# Side-chain choices in an antibody against an anti-sigma factor antagonist

The target is an anti-sigma factor antagonist from Streptosporangiales.

Target sequence: MSSEATRKSTLSVTSGLSRNAIIIRLEGELDVNALPTLREHLQRIWELPAKSFLILDLGEVSFCDSMGMNELIDIMHRCEARGTRLLLGGVQGVMARVLSITGLRHAFEVFPVFDDALRMAVAPP

Starting antibody Fv, numbered sequentially along each chain: VH: QVQLVQSGAEVKKPGASVKVSCKGSGYILIESIIHWVRQAPGQRLEWIGEINLFYDLRKYNQKFKGRVTLTVDISASTAYMELSSLRSEDTAVYYCARQPLGSVGSYFDIWGQGTLVTVSS VL: DVVMTQSPLSLPVTPGEPASISCRSSQSVDFQNEYTDLNWYLQKPGQSPQLLIYGGSNRASGVPDRFSGSGSGTDFTLKISRVEAEDVGVYYCMQLDKFPATFGQGTKVEIK

All structures and outcomes described here are predictions from a structural model, plausible but untested by experiment.

## Around target Leu104, Arg105 and His106

Against the starting design, our first lead, heavy-chain L57F is predicted to leave binding about the same. Leu57 rests on target Met76, and the larger phenylalanine also reaches target Leu104 and Ala107. Heavy-chain Lys59 loses its own contact with that alanine, so gains and losses may cancel.

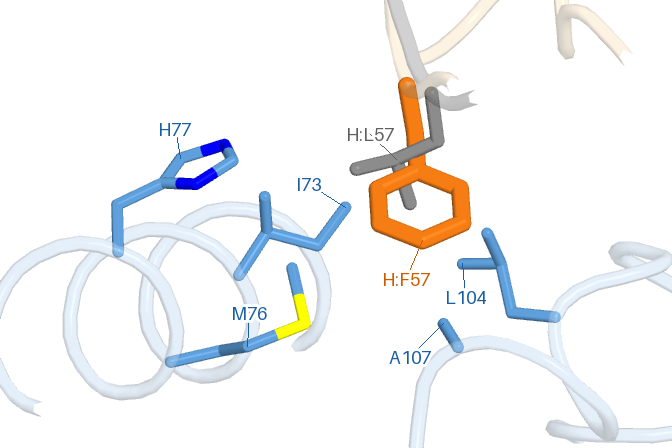
Heavy-chain L57F, with the old side chain in gray, the new one in orange, and target Met76, Leu104 and Ala107 in blue. The close-ups each come from a single predicted structure, whose polar contacts are dashed; the text goes by what most predictions agree on, which may be fewer bonds.

When light-chain F99S is applied, the hold on the target should persist largely unchanged. Phe99 only grazes target His106, whereas serine sits against it, evidently without much benefit.

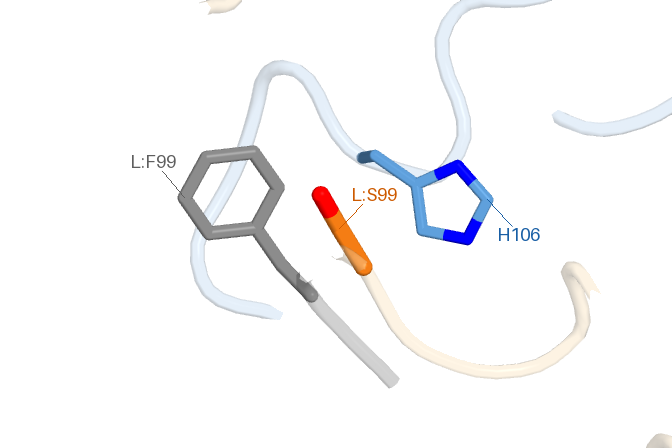
Light-chain F99S beside target His106.

If light-chain D37W is engineered in, the target is expected to find the antibody an equivalent partner. Asp37 forms a salt bridge with target Arg105, and tryptophan lies against that arginine instead. This packing, with new contacts to target His106 elsewhere, may compensate for the lost charge pair.

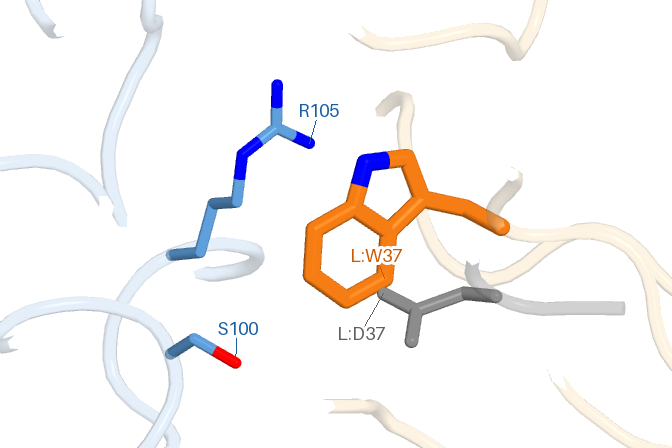
Light-chain D37W with target Ser100 and Arg105.

Compared with the current lead, light-chain D97L is predicted to bind about equally well. Leucine trades another salt bridge to target Arg105 for packing, while the backbone hydrogen bond to that residue survives. Neither aspartate's charge seems essential when removed singly.

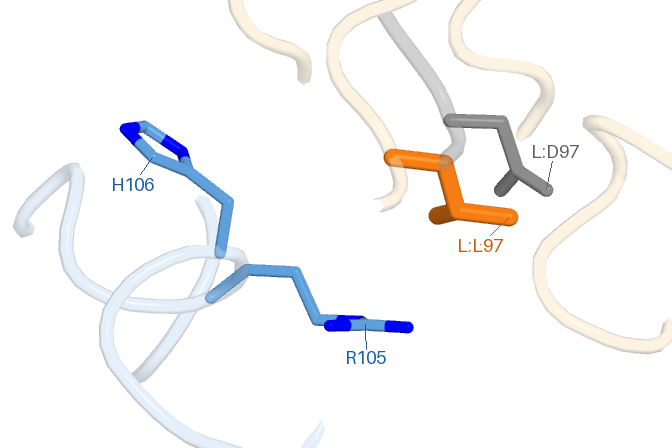
Light-chain D97L with target Arg105 and His106.

## The target helices and the adjoining loop

With heavy-chain V104I, modelled binding holds steady. Val104 touches target Arg97, and isoleucine, one carbon larger, extends to target Ile101 as well. The added nonpolar contact is apparently too modest to matter.

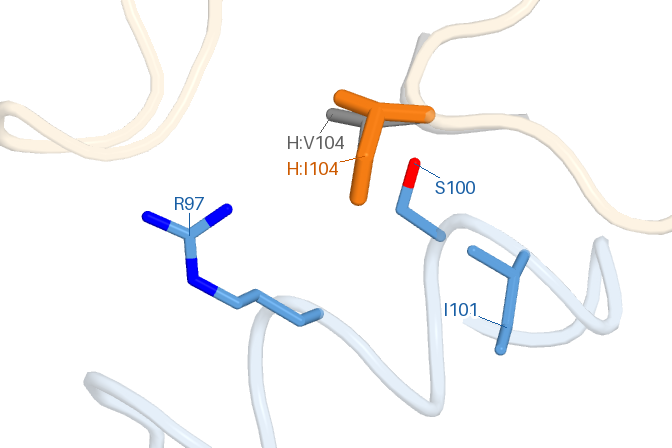
Heavy-chain V104I near target Arg97, Ser100 and Ile101.

Given heavy-chain Y55F + light-chain E34D, the target is predicted to find its partner much the same. Phenylalanine keeps the tyrosine's contacts with target Met69, Asn70, Ile73, Thr102 and Leu104, suggesting that this largely nonpolar patch uses the ring more than the hydroxyl. The shorter Asp34 gives up only a faint touch on target Gly93 and Ala96. The starting design remains the lead.

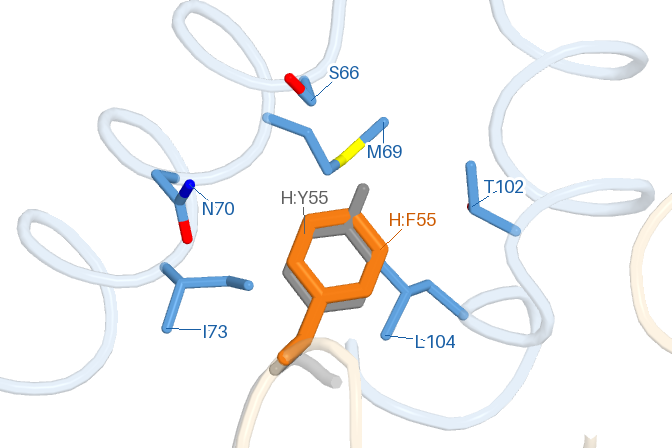
Heavy-chain Y55F among target Met69, Asn70, Ile73, Thr102 and Leu104.

Against the current lead, light-chain F99L is predicted to make a better binder. Leucine settles against target His106, which phenylalanine hardly touches. Hydrogen bonds also appear from heavy-chain Asn52 and Lys59 to the backbone of target Gly103 and His106, respectively, and from heavy-chain Ser106 to target Arg105. Serine also contacts the histidine, yet brings no gain, so leucine's advantage may be a shape that lets the surrounding loops seat better. This mutant becomes the lead.

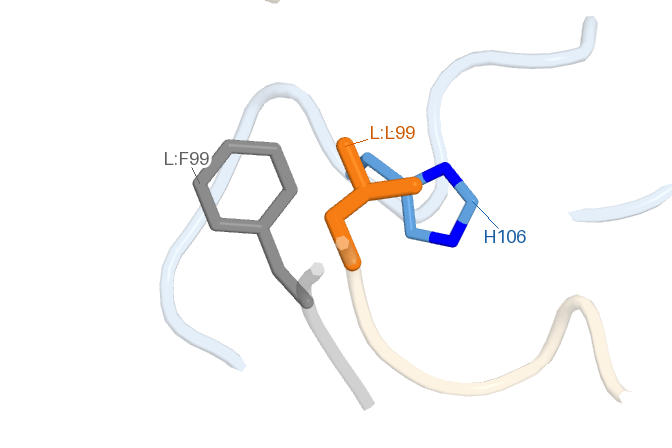
Light-chain F99L beside target His106.

When light-chain Y35R is applied, binding is expected to weaken. In the current lead, Tyr35 lies against target Ala96 and Arg97. Arginine exchanges that packing for a hydrogen bond to target Ser100 and brings a positive charge close to target Arg105. Repulsion and lost packing probably outweigh the new bond.

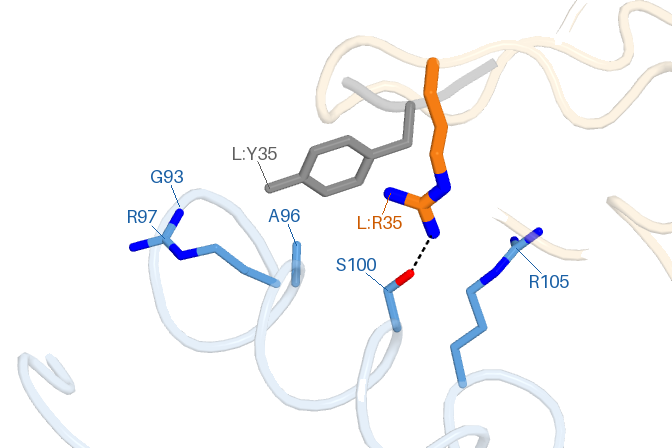
Light-chain Y35R with target Ala96, Arg97, Ser100 and Arg105.

If heavy-chain L101V is introduced, the antibody is predicted to be neither a tighter nor a looser partner. Leu101 merely brushes target Ile101, Thr102 and Gly103, and valine still brushes the first two, so there seems little to lose.

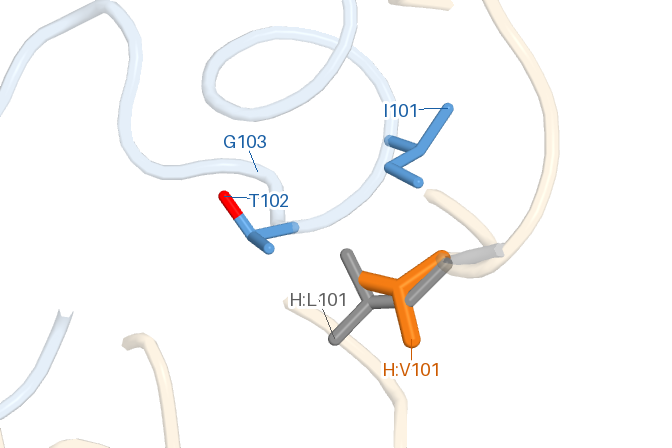
Heavy-chain L101V near target Ile101, Thr102 and Gly103.

Relative to the current lead, heavy-chain L101I + light-chain L99F is predicted to give a far poorer binder. Isoleucine, like valine, stays at the margin of the interface. Restoring phenylalanine loosens the packing on target His106, and the hydrogen bonds that accompany light-chain Leu99 disappear. The reversion is the likelier cause, although isoleucine is never tested alone and may add to so large a loss.

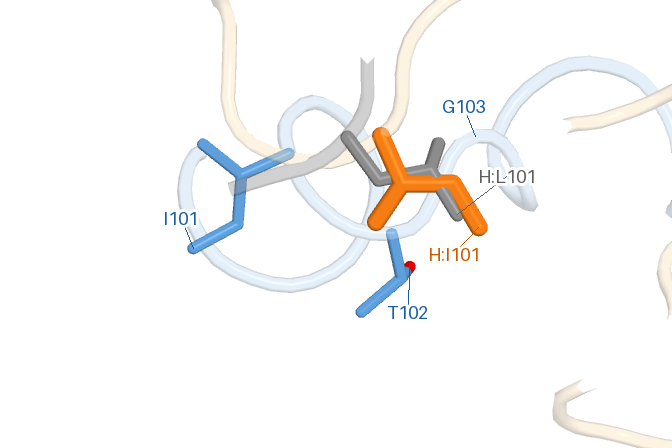
Heavy-chain L101I near target Ile101, Thr102 and Gly103.

## CDR-L1 and its CDR-H3 neighbors

On applying light-chain F31Y, predicted affinity stays about level. Phe31 contacts target Ala96, Arg105 and Val110. Tyrosine keeps the first two and hydrogen-bonds to the alanine's backbone, but neighboring light-chain Gln32 loses contacts, perhaps offsetting the gain.

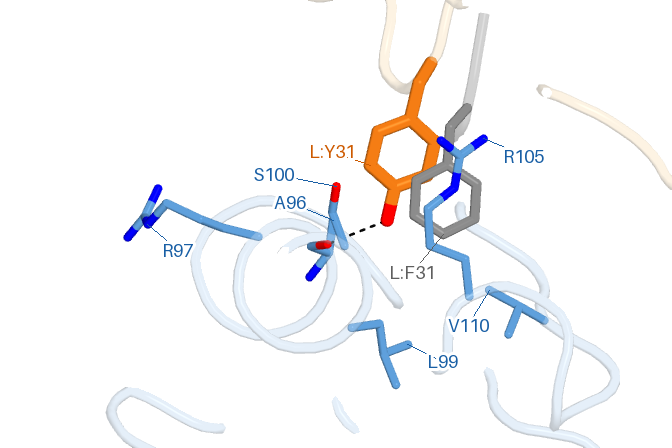
Light-chain F31Y with target Ala96, Arg105 and Val110.

If light-chain F31V is engineered in instead, the target is expected to find a looser partner. Valine no longer reaches target Ala96 or Val110 and scarcely meets target Arg105. Since tyrosine is tolerated, the position appears to need the reach and broad face of an aromatic ring.

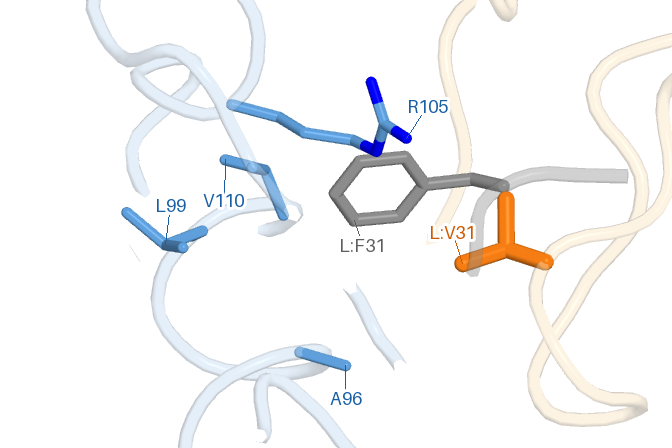
Light-chain F31V with target Ala96, Arg105 and Val110.

Against the current lead, heavy-chain G105H + light-chain F31Y is predicted to change binding little. Histidine loses the glycine's backbone hydrogen bond to target Ser100, but the backbone of heavy-chain Val104 now bonds to target Ser100 and Arg105, possibly compensating. Light-chain Tyr31 again bonds to the backbone of target Ala96.

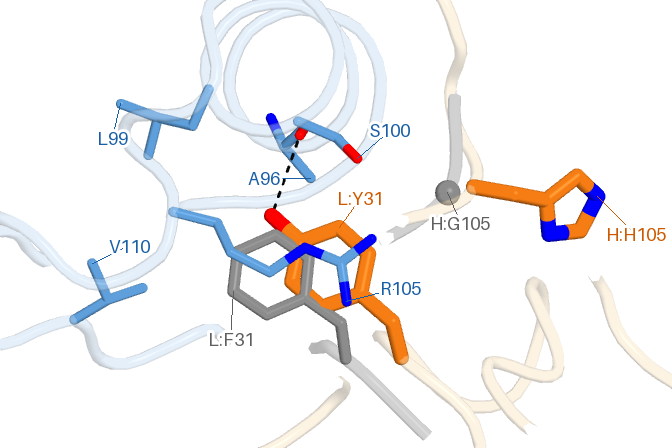
Light-chain F31Y and heavy-chain G105H with target Ala96, Ser100 and Arg105.

When heavy-chain L101Y + G105D is applied, computed binding remains much as before. Tyrosine turns a glancing touch on target Thr102 into packing, while aspartate forfeits the backbone bond to target Ser100 and finds no lasting partner. The two effects may cancel, or both may be small.

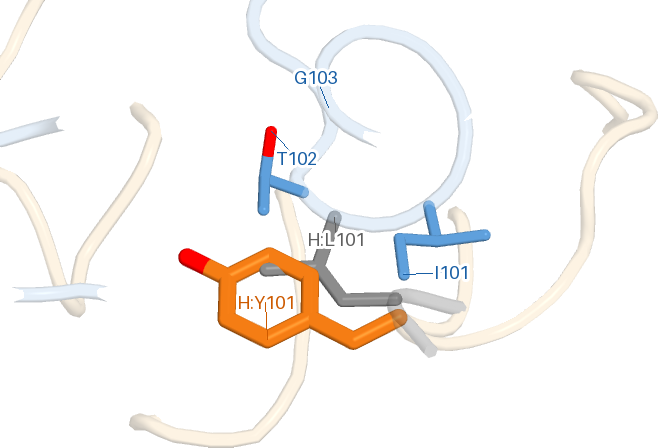
Heavy-chain L101Y near target Ile101, Thr102 and Gly103.

With light-chain N33D, the antibody is predicted to become a looser partner. Asn33 only skims target Pro112, and aspartate makes no persistent contact, which hardly explains the decline. The cost may be indirect, since light-chain Gln32 loses its packing on target Val91 and Val110, though F31Y tolerates that same loss. The lead still carries only light-chain F99L.

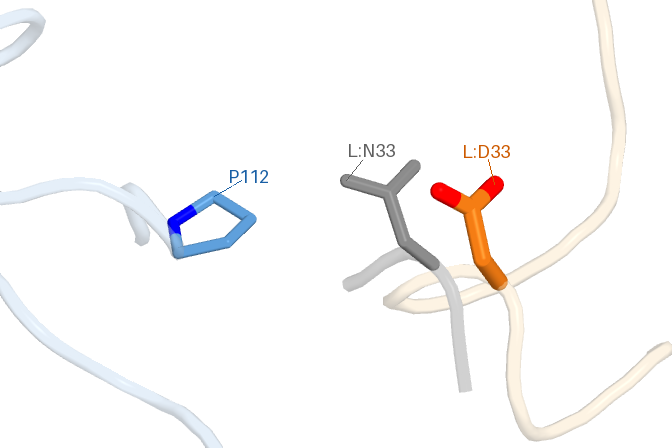
Light-chain N33D beside target Pro112.

## The CDR-H3 and CDR-H1 loops

Compared with the current lead, heavy-chain G105F + S106Y is predicted to yield a better binder. Ser106 offers a hydrogen bond to target Arg105. Tyrosine instead bonds to the backbone of target Leu99, Ser100, Leu104 and Arg105, and packs against target Ser100, Gly103, Arg105 and His106. Here a target helix gives way to a loop, an arrangement that often leaves backbone groups free to meet a hydroxyl. Heavy-chain Phe105 loses the glycine's bond to target Ser100 and has no stable target contact. The contacts thus point to the tyrosine, but no mutant separates the two mutations, and both are carried forward.

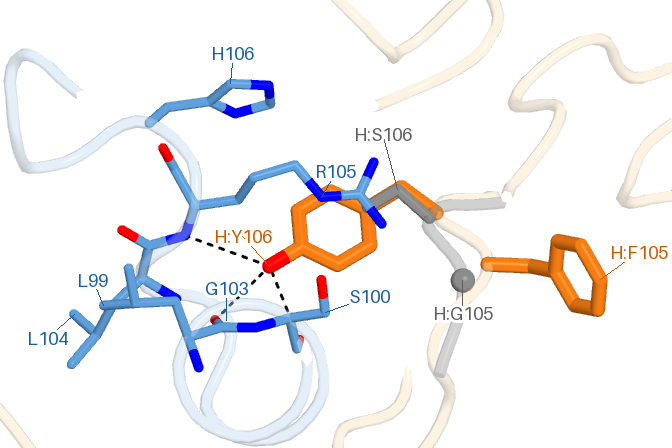
Heavy-chain G105F + S106Y with target Leu99, Ser100, Gly103, Leu104, Arg105 and His106.

When heavy-chain L29F is added to this lead, binding is expected to strengthen. Neither leucine nor phenylalanine makes sustained contact with the target, so the contacts do not explain the gain. Residues in this part of CDR-H1 often face inward, and a larger ring might steady the loop. The mutation is kept.

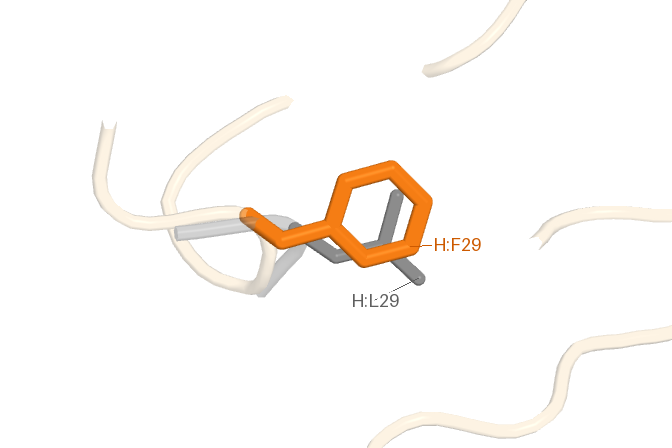
Heavy-chain L29F, with no target residue near enough to be shown.

## The interface as a whole

The best design combines light-chain F99L with heavy-chain L29F + G105F + S106Y. It is predicted to bind far better than the starting antibody, and its interface is modelled with confidence.

Final sequence: VH: QVQLVQSGAEVKKPGASVKVSCKGSGYIFIESIIHWVRQAPGQRLEWIGEINLFYDLRKYNQKFKGRVTLTVDISASTAYMELSSLRSEDTAVYYCARQPLGSVFYYFDIWGQGTLVTVSS VL: DVVMTQSPLSLPVTPGEPASISCRSSQSVDFQNEYTDLNWYLQKPGQSPQLLIYGGSNRASGVPDRFSGSGSGTDFTLKISRVEAEDVGVYYCMQLDKLPATFGQGTKVEIK

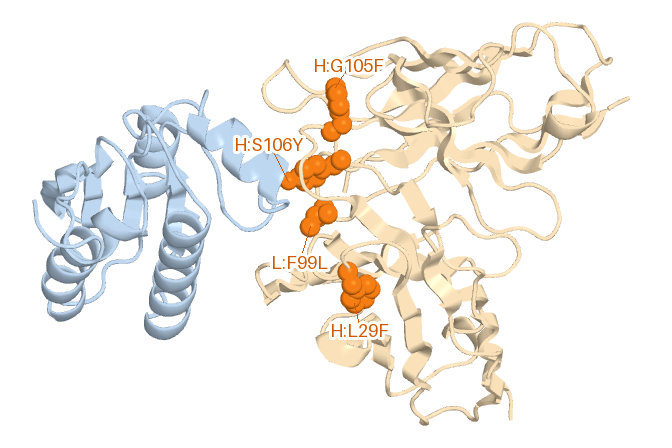
The final complex, with the target in pale blue, the antibody in pale orange and the side chains that differ from the start as orange spheres.

The predictions favor a binder that fits closely around the target stretch from Leu99 to His106, combining packing with hydrogen bonds to its backbone. They favor tyrosine at heavy-chain 106, tested together with phenylalanine at 105, and leucine over phenylalanine or serine at light-chain 99. Away from the contact surface, they prefer phenylalanine to leucine at heavy-chain 29.

Aromatic side chains support this core. Either phenylalanine or tyrosine serves at light-chain 31, against target Arg105, and at heavy-chain 55, against target Met69, Ile73 and Leu104. Light-chain Asp37 retains a salt bridge to target Arg105, although in the starting design either it or light-chain Asp97 can give way to a packing side chain. Extra bulk at heavy-chain 57 or 104 brings no predicted benefit.

The changes to avoid, according to the predictions, are a positive charge at light-chain 35 beside target Arg105, a small side chain such as valine at light-chain 31, aspartate at light-chain 33, and a return to phenylalanine at light-chain 99.